The target is a PRC-barrel domain-containing protein from Nitrobacteraceae, and the sequence shown may be a single domain of it. Its site combines strands, a short helical stretch and a glycine-rich loop, offering exposed backbone alongside polar and nonpolar side chains.

Target sequence: MISLAALGGILAVLSSNPALPQAGVALVKVDLNVVAQGYRMSKLIGSTVSNDKNEKIGSLDDVIAAKDKKQLDFAILQVGGFLGVGGHLVAVPFDSLTIDDTGSKITLPGASKEELKKLSEFHYRSS

The starting design is an 87-residue minibinder: SEDERVVQGAKPLMKKANLADREAGERLKEAKAALPTDPGAAKTIPALQKQIGQYQSIQDQLDVLQEQPDKKKLEGVAQEFVRVAAQ

Predicted complex (target, then binder):
Amino acid sequence: MISLAALGGILAVLSSNPALPQAGVALVKVDLNVVAQGYRMSKLIGSTVSNDKNEKIGSLDDVIAAKDKKQLDFAILQVGGFLGVGGHLVAVPFDSLTIDDTGSKITLPGASKEELKKLSEFHYRSS
Amino acid sequence: SEDERVVQGAKPLMKKANLADREAGERLKEAKAALPTDPGAAKTIPALQKQIGQYQSIQDQLDVLQEQPDKKKLEGVAQEFVRVAAQ
Repeated sequence: MISLAALGGILAVLSSNPALPQAGVALVKVDLNVVAQGYRMSKLIGSTVSNDKNEKIGSLDDVIAAKDKKQLDFAILQVGGFLGVGGHLVAVPFDSLTIDDTGSKITLPGASKEELKKLSEFHYRSS
Repeated sequence: SEDERVVQGAKPLMKKANLADREAGERLKEAKAALPTDPGAAKTIPALQKQIGQYQSIQDQLDVLQEQPDKKKLEGVAQEFVRVAAQ
């Protein structure tokens, strides 16, 4: 009888971490050159947003990160009103924006003011 | 550069003008809804429409200033914003 004798009992032993703080988050060194090449959201807020015909369609009001993600999922755009109608907010996927290398120009390719005005109005939650 | 500083100055003002435009728009909706029962709304509606138009003119000027920076023009737009917001 060929035994399958599981060596079934050796639990991997205790690599306990007595030397690490149990509540702490390890601080890791980040590559500061990579960080510095990123876009500063505080410098993008208020930027004009144009389409690929260089027509102004709105401006960037805010950028939203999902609570459970490390990504910037949505951009909130102010779209202007007309004839004394106030402007309003719309949400678009952040990835639909093209931002140049310096952050100087923000484009939403293929967009029109008219189509953006048809989107459901976005409202921030009460602070 | 001075041009970069002007562009960077125009953006926070755009954020403020956008908010003021939206808030005035909400007040306009409220005034229109009140008009059947509040005769004072008849004066408020044109005043709000004028103020909204002024904020939208400011937004248009700030769009231009982000492409054609001009320090004196930015200062003038900032002063205009303060005057319109104080109404």

Every structure and outcome here is computed, and none rests on a binding measurement. The binder's first helix runs past target Lys43, Ile45, Asp61 and Gln78, while its second faces target Thr48 and the loop around Val85. Each variant is made from the running best, initially the starting design, and compared with it.

N18Q/G25T/Q66T is predicted to bind far more weakly. Binder Asn18 originally hydrogen-bonds to target Ser59 and Gln78, binder Gly25 grazes target Gly86, and binder Gln66 hydrogen-bonds to the backbone of target Gly46 and Thr48. The variant has no reliable placement, and the loss cannot be assigned to any one edit.

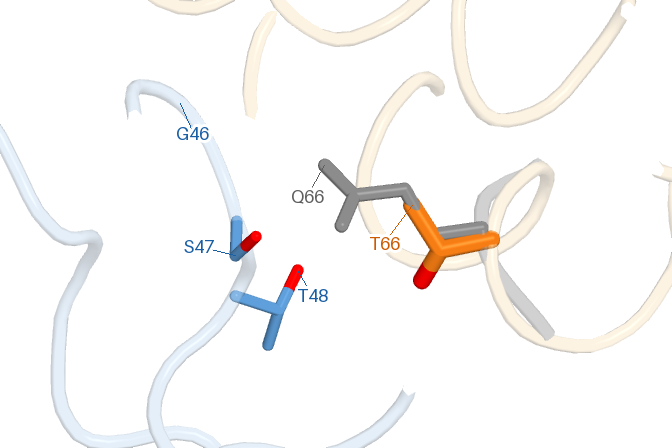
Q66T overlaid on the earlier pose near target Gly46, Ser47 and Thr48, with the old side chain gray, the new one orange and target residues blue. Only one of the repeated predictions is pictured each time, with dashes for its possible hydrogen bonds; the description keeps to bonds found in a majority of the models.

With K15E, the modelled interface deteriorates sharply. Binder Lys15 lies against target Ile45 and hydrogen-bonds to the backbone of target Asp61, whereas the glutamate variant finds no dependable pose. A negative charge beside an aspartate and a nonpolar side chain is plausibly a poor match for both.

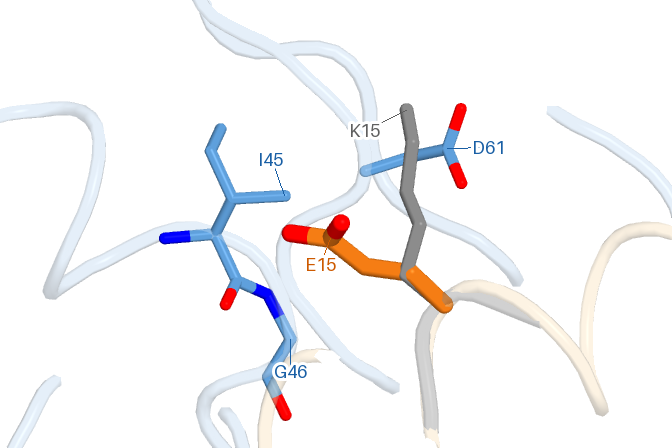
K15E overlaid on the earlier pose near target Ile45 and Asp61.

R22V ranks much lower. Binder Arg22 forms a salt bridge with target Asp61, hydrogen-bonds to target Gln78 and rests against target Leu89. Valine has neither the reach nor the charge for this work, which may be why the complex is no longer modelled with confidence.

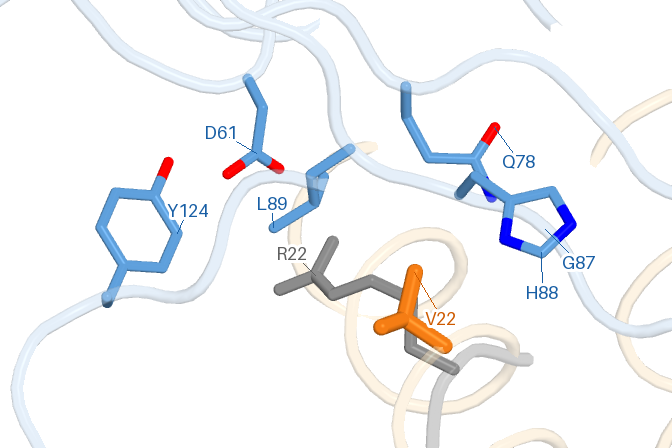
R22V near target Asp61, Gln78 and Leu89.

K15N is predicted to bind more weakly. Binder Asn15 only brushes target Ile45 and Asp61, giving up the lysine's packing and its hydrogen bond. A short polar side chain probably offers the isoleucine too little hydrocarbon surface.

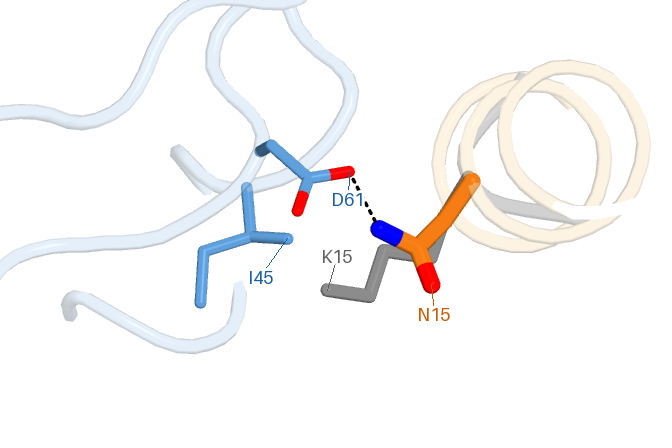
K15N near target Ile45 and Asp61.

N18Y/Q56K/Q66L is computed to be strongly unfavorable. The edits replace three hydrogen-bonding amides, including binder Gln56, which reaches the backbone of target Val85. No credible pose emerges, and the individual effects cannot be separated.

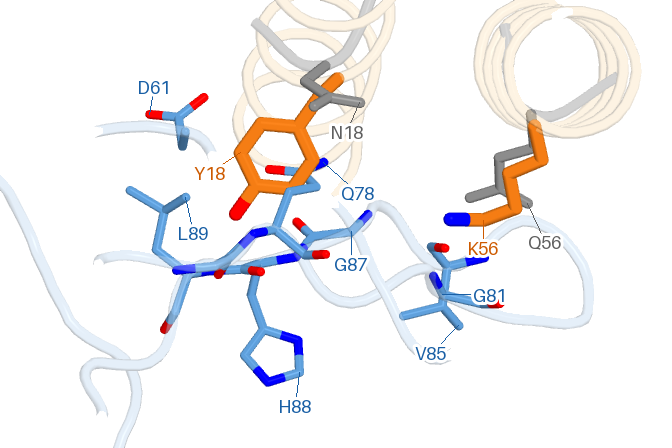
N18Y and Q56K overlaid on the earlier pose near target Asp61, Gln78 and Val85.

Q66W ranks far lower. Binder Trp66 still lies against target Ser47 and hydrogen-bonds to target Thr48, but the glutamine's bonds to the target backbone are gone. An amide can both donate and accept hydrogen bonds, and the bulky indole, which only donates, seems a poor substitute.

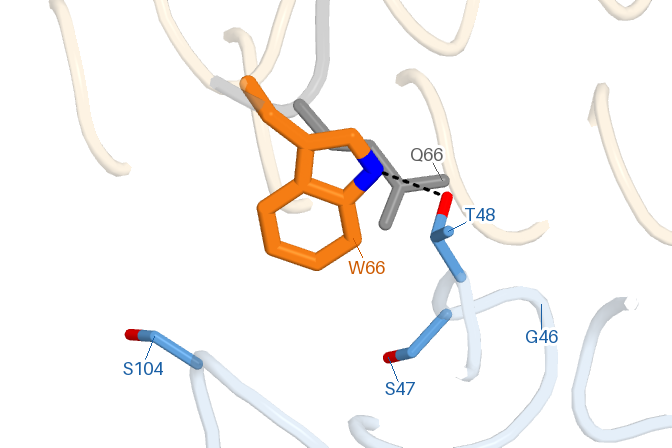
Q66W near target Gly46, Ser47 and Thr48.

For Q66E, the modelled interface deteriorates. Binder Glu66 hydrogen-bonds to target Thr48, including its backbone, but loses the bond to target Gly46. Elsewhere, binder Lys11 loses packing against target Ser47, and binder Asn18 its backbone bond to target Gln78. Glutamate has glutamine's shape without its donor group, suggesting that the donor matters.

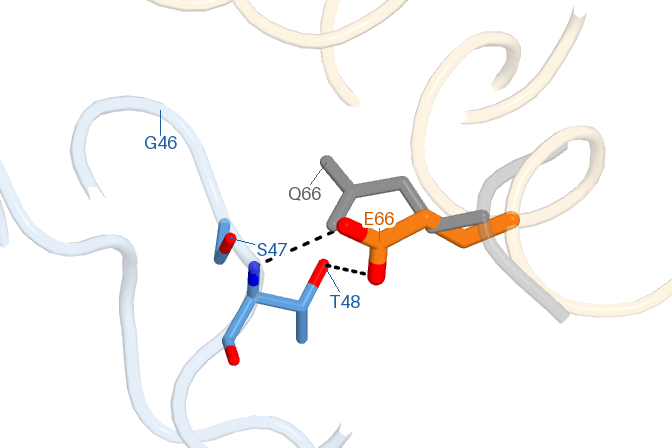
Q66E near target Gly46, Ser47 and Thr48.

M14K is predicted to bind much more weakly. Binder Met14 covers target Gly46, and with lysine the binder's placement becomes uncertain. Glycine leaves a bare patch of backbone that likely suits a flexible nonpolar side chain better than a charged one.

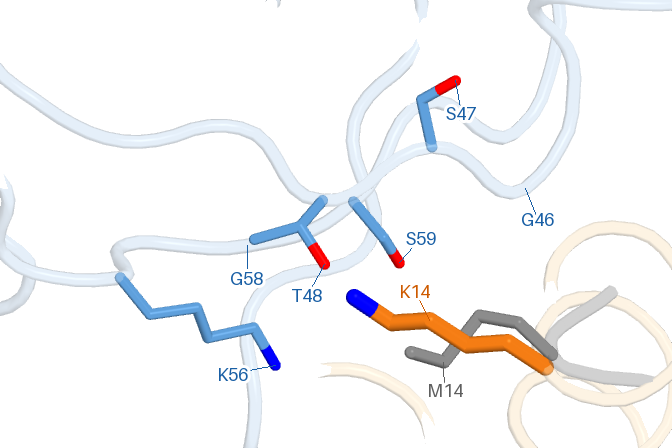
M14K overlaid on the earlier pose near target Gly46, Thr48 and Ser59.

R22S is computed to be highly unfavorable. Serine is polar, yet it yields no trustworthy pose either. Its hydroxyl presumably falls well short of target Asp61 and Leu89, both of which binder Arg22 reaches.

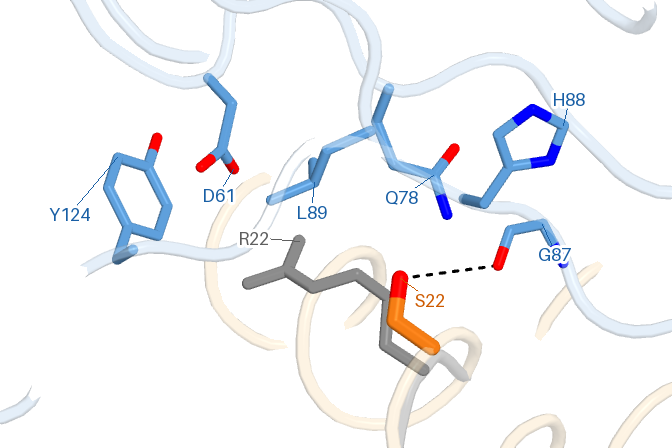
R22S near target Asp61, Gln78 and Leu89.

Q66N ranks much lower. Binder Asn66 keeps the amide but loses the bonds to target Gly46 and Thr48, merely skimming target Ser104. Binder Lys15 also loses its bond to target Asp61, and binder Ile52 its contact with target Gly84. The amide apparently needs glutamine's extra methylene to reach the backbone.

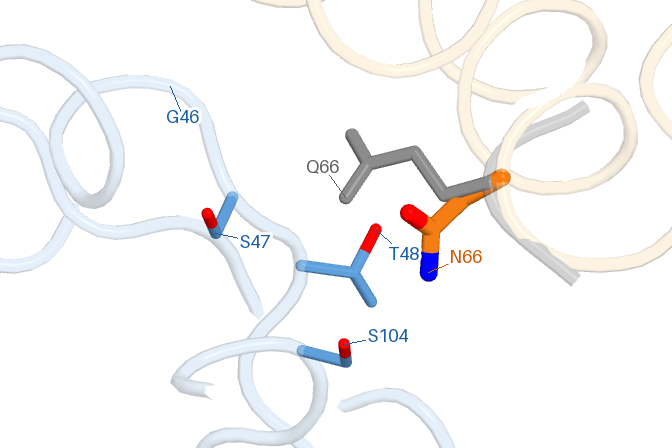
Q66N near target Gly46, Thr48 and Ser104.

With D21L/R22T/Q66S, the modelled interface deteriorates severely. Binder Asp21 had hydrogen-bonded to target Gln78 and the backbone of target Gly87, which a leucine side chain cannot do. The variant has no settled pose, but because binder Arg22 and Gln66 also change, the aspartate's own importance remains unknown.

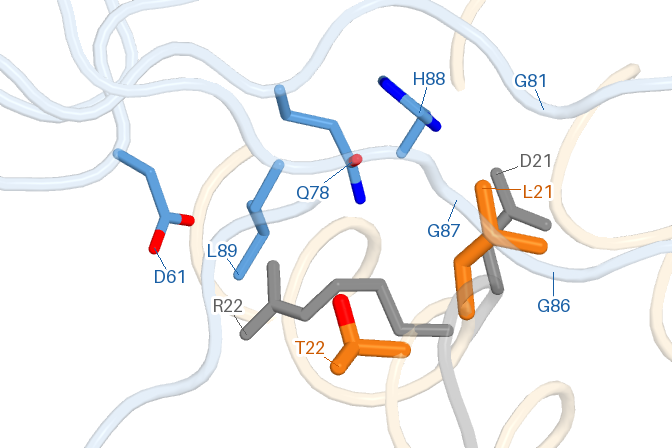
R22T and D21L near target Asp61, Gln78, Gly87 and Leu89.

K29Y is predicted to bind far more weakly. Binder Lys29 forms a salt bridge with target Glu121, while tyrosine makes no lasting contact. Binder Glu26 is no longer close to that like-charged glutamate, and binder Gln49 replaces Ile52 against target Gly84. The lost charge pair may contribute, though these shifts do not clearly explain so large a drop.

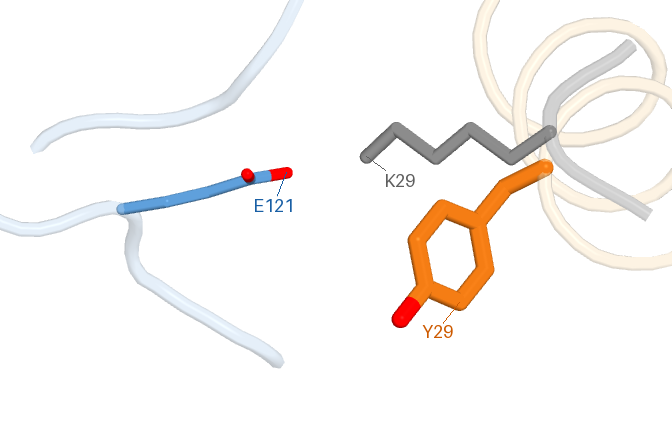
K29Y near target Glu121.

K11M is computed to be very unfavorable. Binder Lys11 lies across target Gly46 and Ser47, hydrogen-bonding to that serine and to the backbone of target Lys43. The methionine variant cannot be placed reliably, which suggests that a long side chain is insufficient without the terminal amino group.

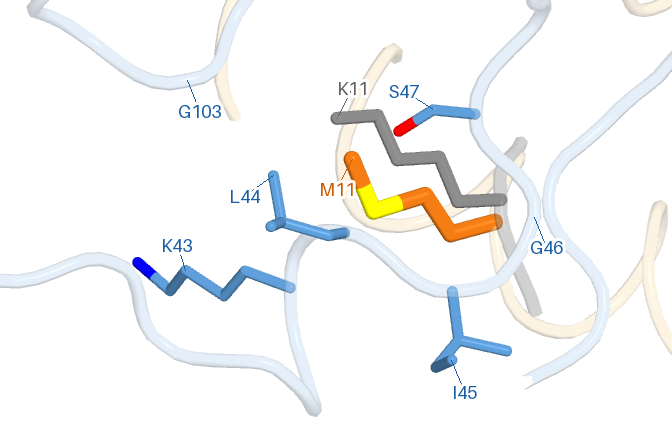
K11M overlaid on the earlier pose near target Lys43, Gly46 and Ser47.

K15V is predicted to bind more tightly and becomes the running best. Binder Val15 keeps the contact with target Ile45 while giving up the bond to target Asp61. Binder Arg22 gains contact with target His88, and binder Asn18 loses its backbone bond to target Gln78. Together with the glutamate and asparagine results, this suggests that nonpolar contact matters more here than the lysine's hydrogen bond.

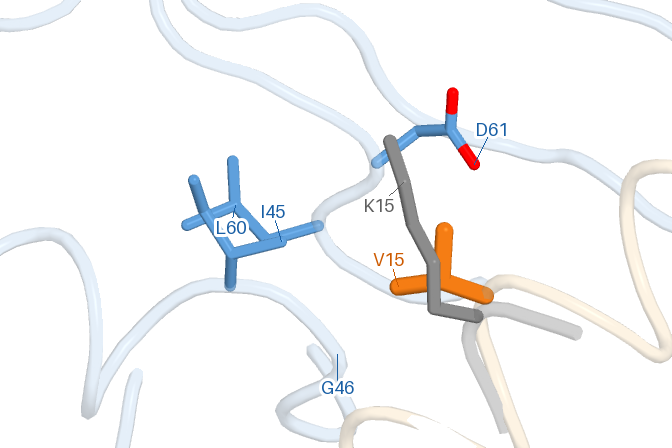
K15V near target Ile45, Leu60 and Asp61.

D63S ranks higher and is carried forward with K15V. Binder Ser63 hydrogen-bonds to target Thr48 and lies against it and target Lys56, just as the aspartate does in the preceding design. The contacts therefore leave the gain unexplained, although a neutral hydroxyl may cost less to shield from water than a carboxylate.

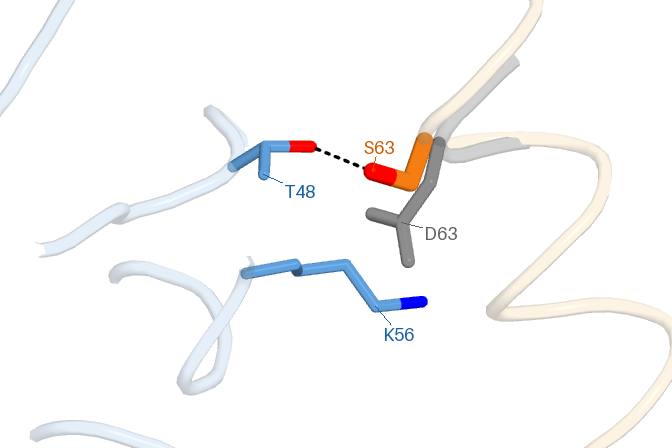
D63S near target Thr48 and Lys56.

With E4D/A17V/L19R, the modelled interface improves, and all three edits join the running best. None of these binder positions touches the target consistently, before or after. An indirect effect on the first helix is possible, but no single edit can be credited.

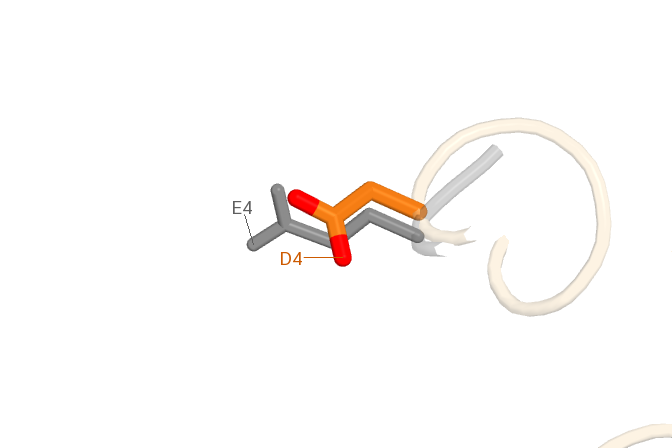
E4D, with no target residue close enough to be drawn.

K11L/Q56N/Q59T ranks far lower. Leucine removes the amino group of binder Lys11. Asparagine shortens binder Gln56, which in the running best touches target Gly81 and Phe82 and bonds to the Val85 backbone, while binder Gln59 had only grazed target Gln78. The absence of a convincing pose echoes K11M, but any of the edits could contribute.

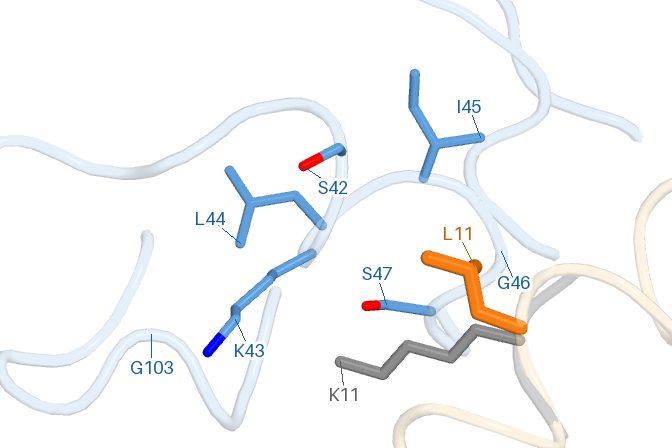
K11L overlaid on the earlier pose near target Lys43, Gly46 and Ser47.

M14K, now made in the updated running best, is predicted to bind much more weakly. Binder Lys14 leaves target Gly46 to hydrogen-bond with target Thr48 and touch target Ser59, and binder Ser63 loses its hold on that threonine. Binder Gln66 gains a bond to it, and salt bridges form from binder Lys29 to target Glu121 and from binder Glu67 to target Lys56. These additions apparently fail to compensate for the lost contacts.

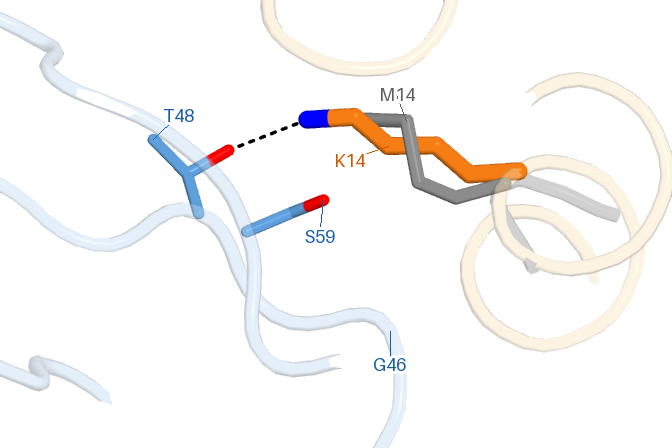
M14K near target Gly46, Thr48 and Ser59.

The best design overall carries E4D/K15V/A17V/L19R/D63S. It ranks far higher than the start, and its interface is predicted with confidence.

Final sequence: SEDDRVVQGAKPLMVKVNRADREAGERLKEAKAALPTDPGAAKTIPALQKQIGQYQSIQDQLSVLQEQPDKKKLEGVAQEFVRVAAQ

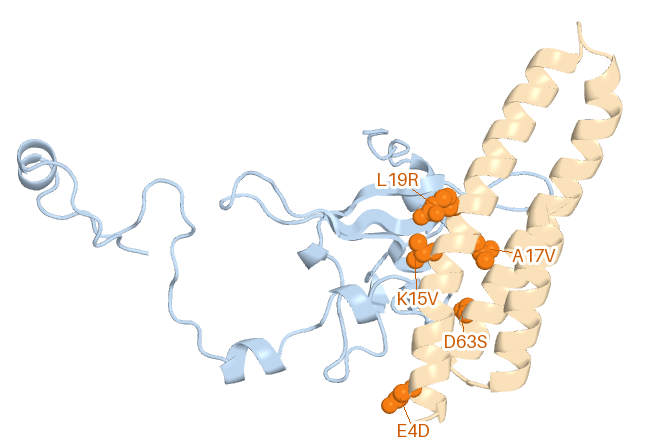
The final complex, with the target pale blue, the binder pale orange and side chains that differ from the start as orange spheres.

Against this target, the predictions favor long polar side chains that reach specific partners. Binder Lys11 serves target Lys43 and Ser47, binder Arg22 spans target Asp61, Gln78 and Leu89, and binder Gln66 meets the backbone of target Gly46 and Thr48. They also favor nonpolar cover, with binder Met14 over target Gly46 and binder Val15 against target Ile45, and the small neutral binder Ser63 beside target Thr48. Binder Asn18, Asp21 and Gln56 supply further hydrogen bonds, though none is tested alone.

The changes to avoid, by these predictions, are removing the amino group at binder position 11, placing lysine at 14, using glutamate or asparagine at 15, shortening 22, and altering the length or chemistry of 66. Tyrosine at binder position 29 is also disfavored, even though the final design retains Lys29 without a steady salt bridge.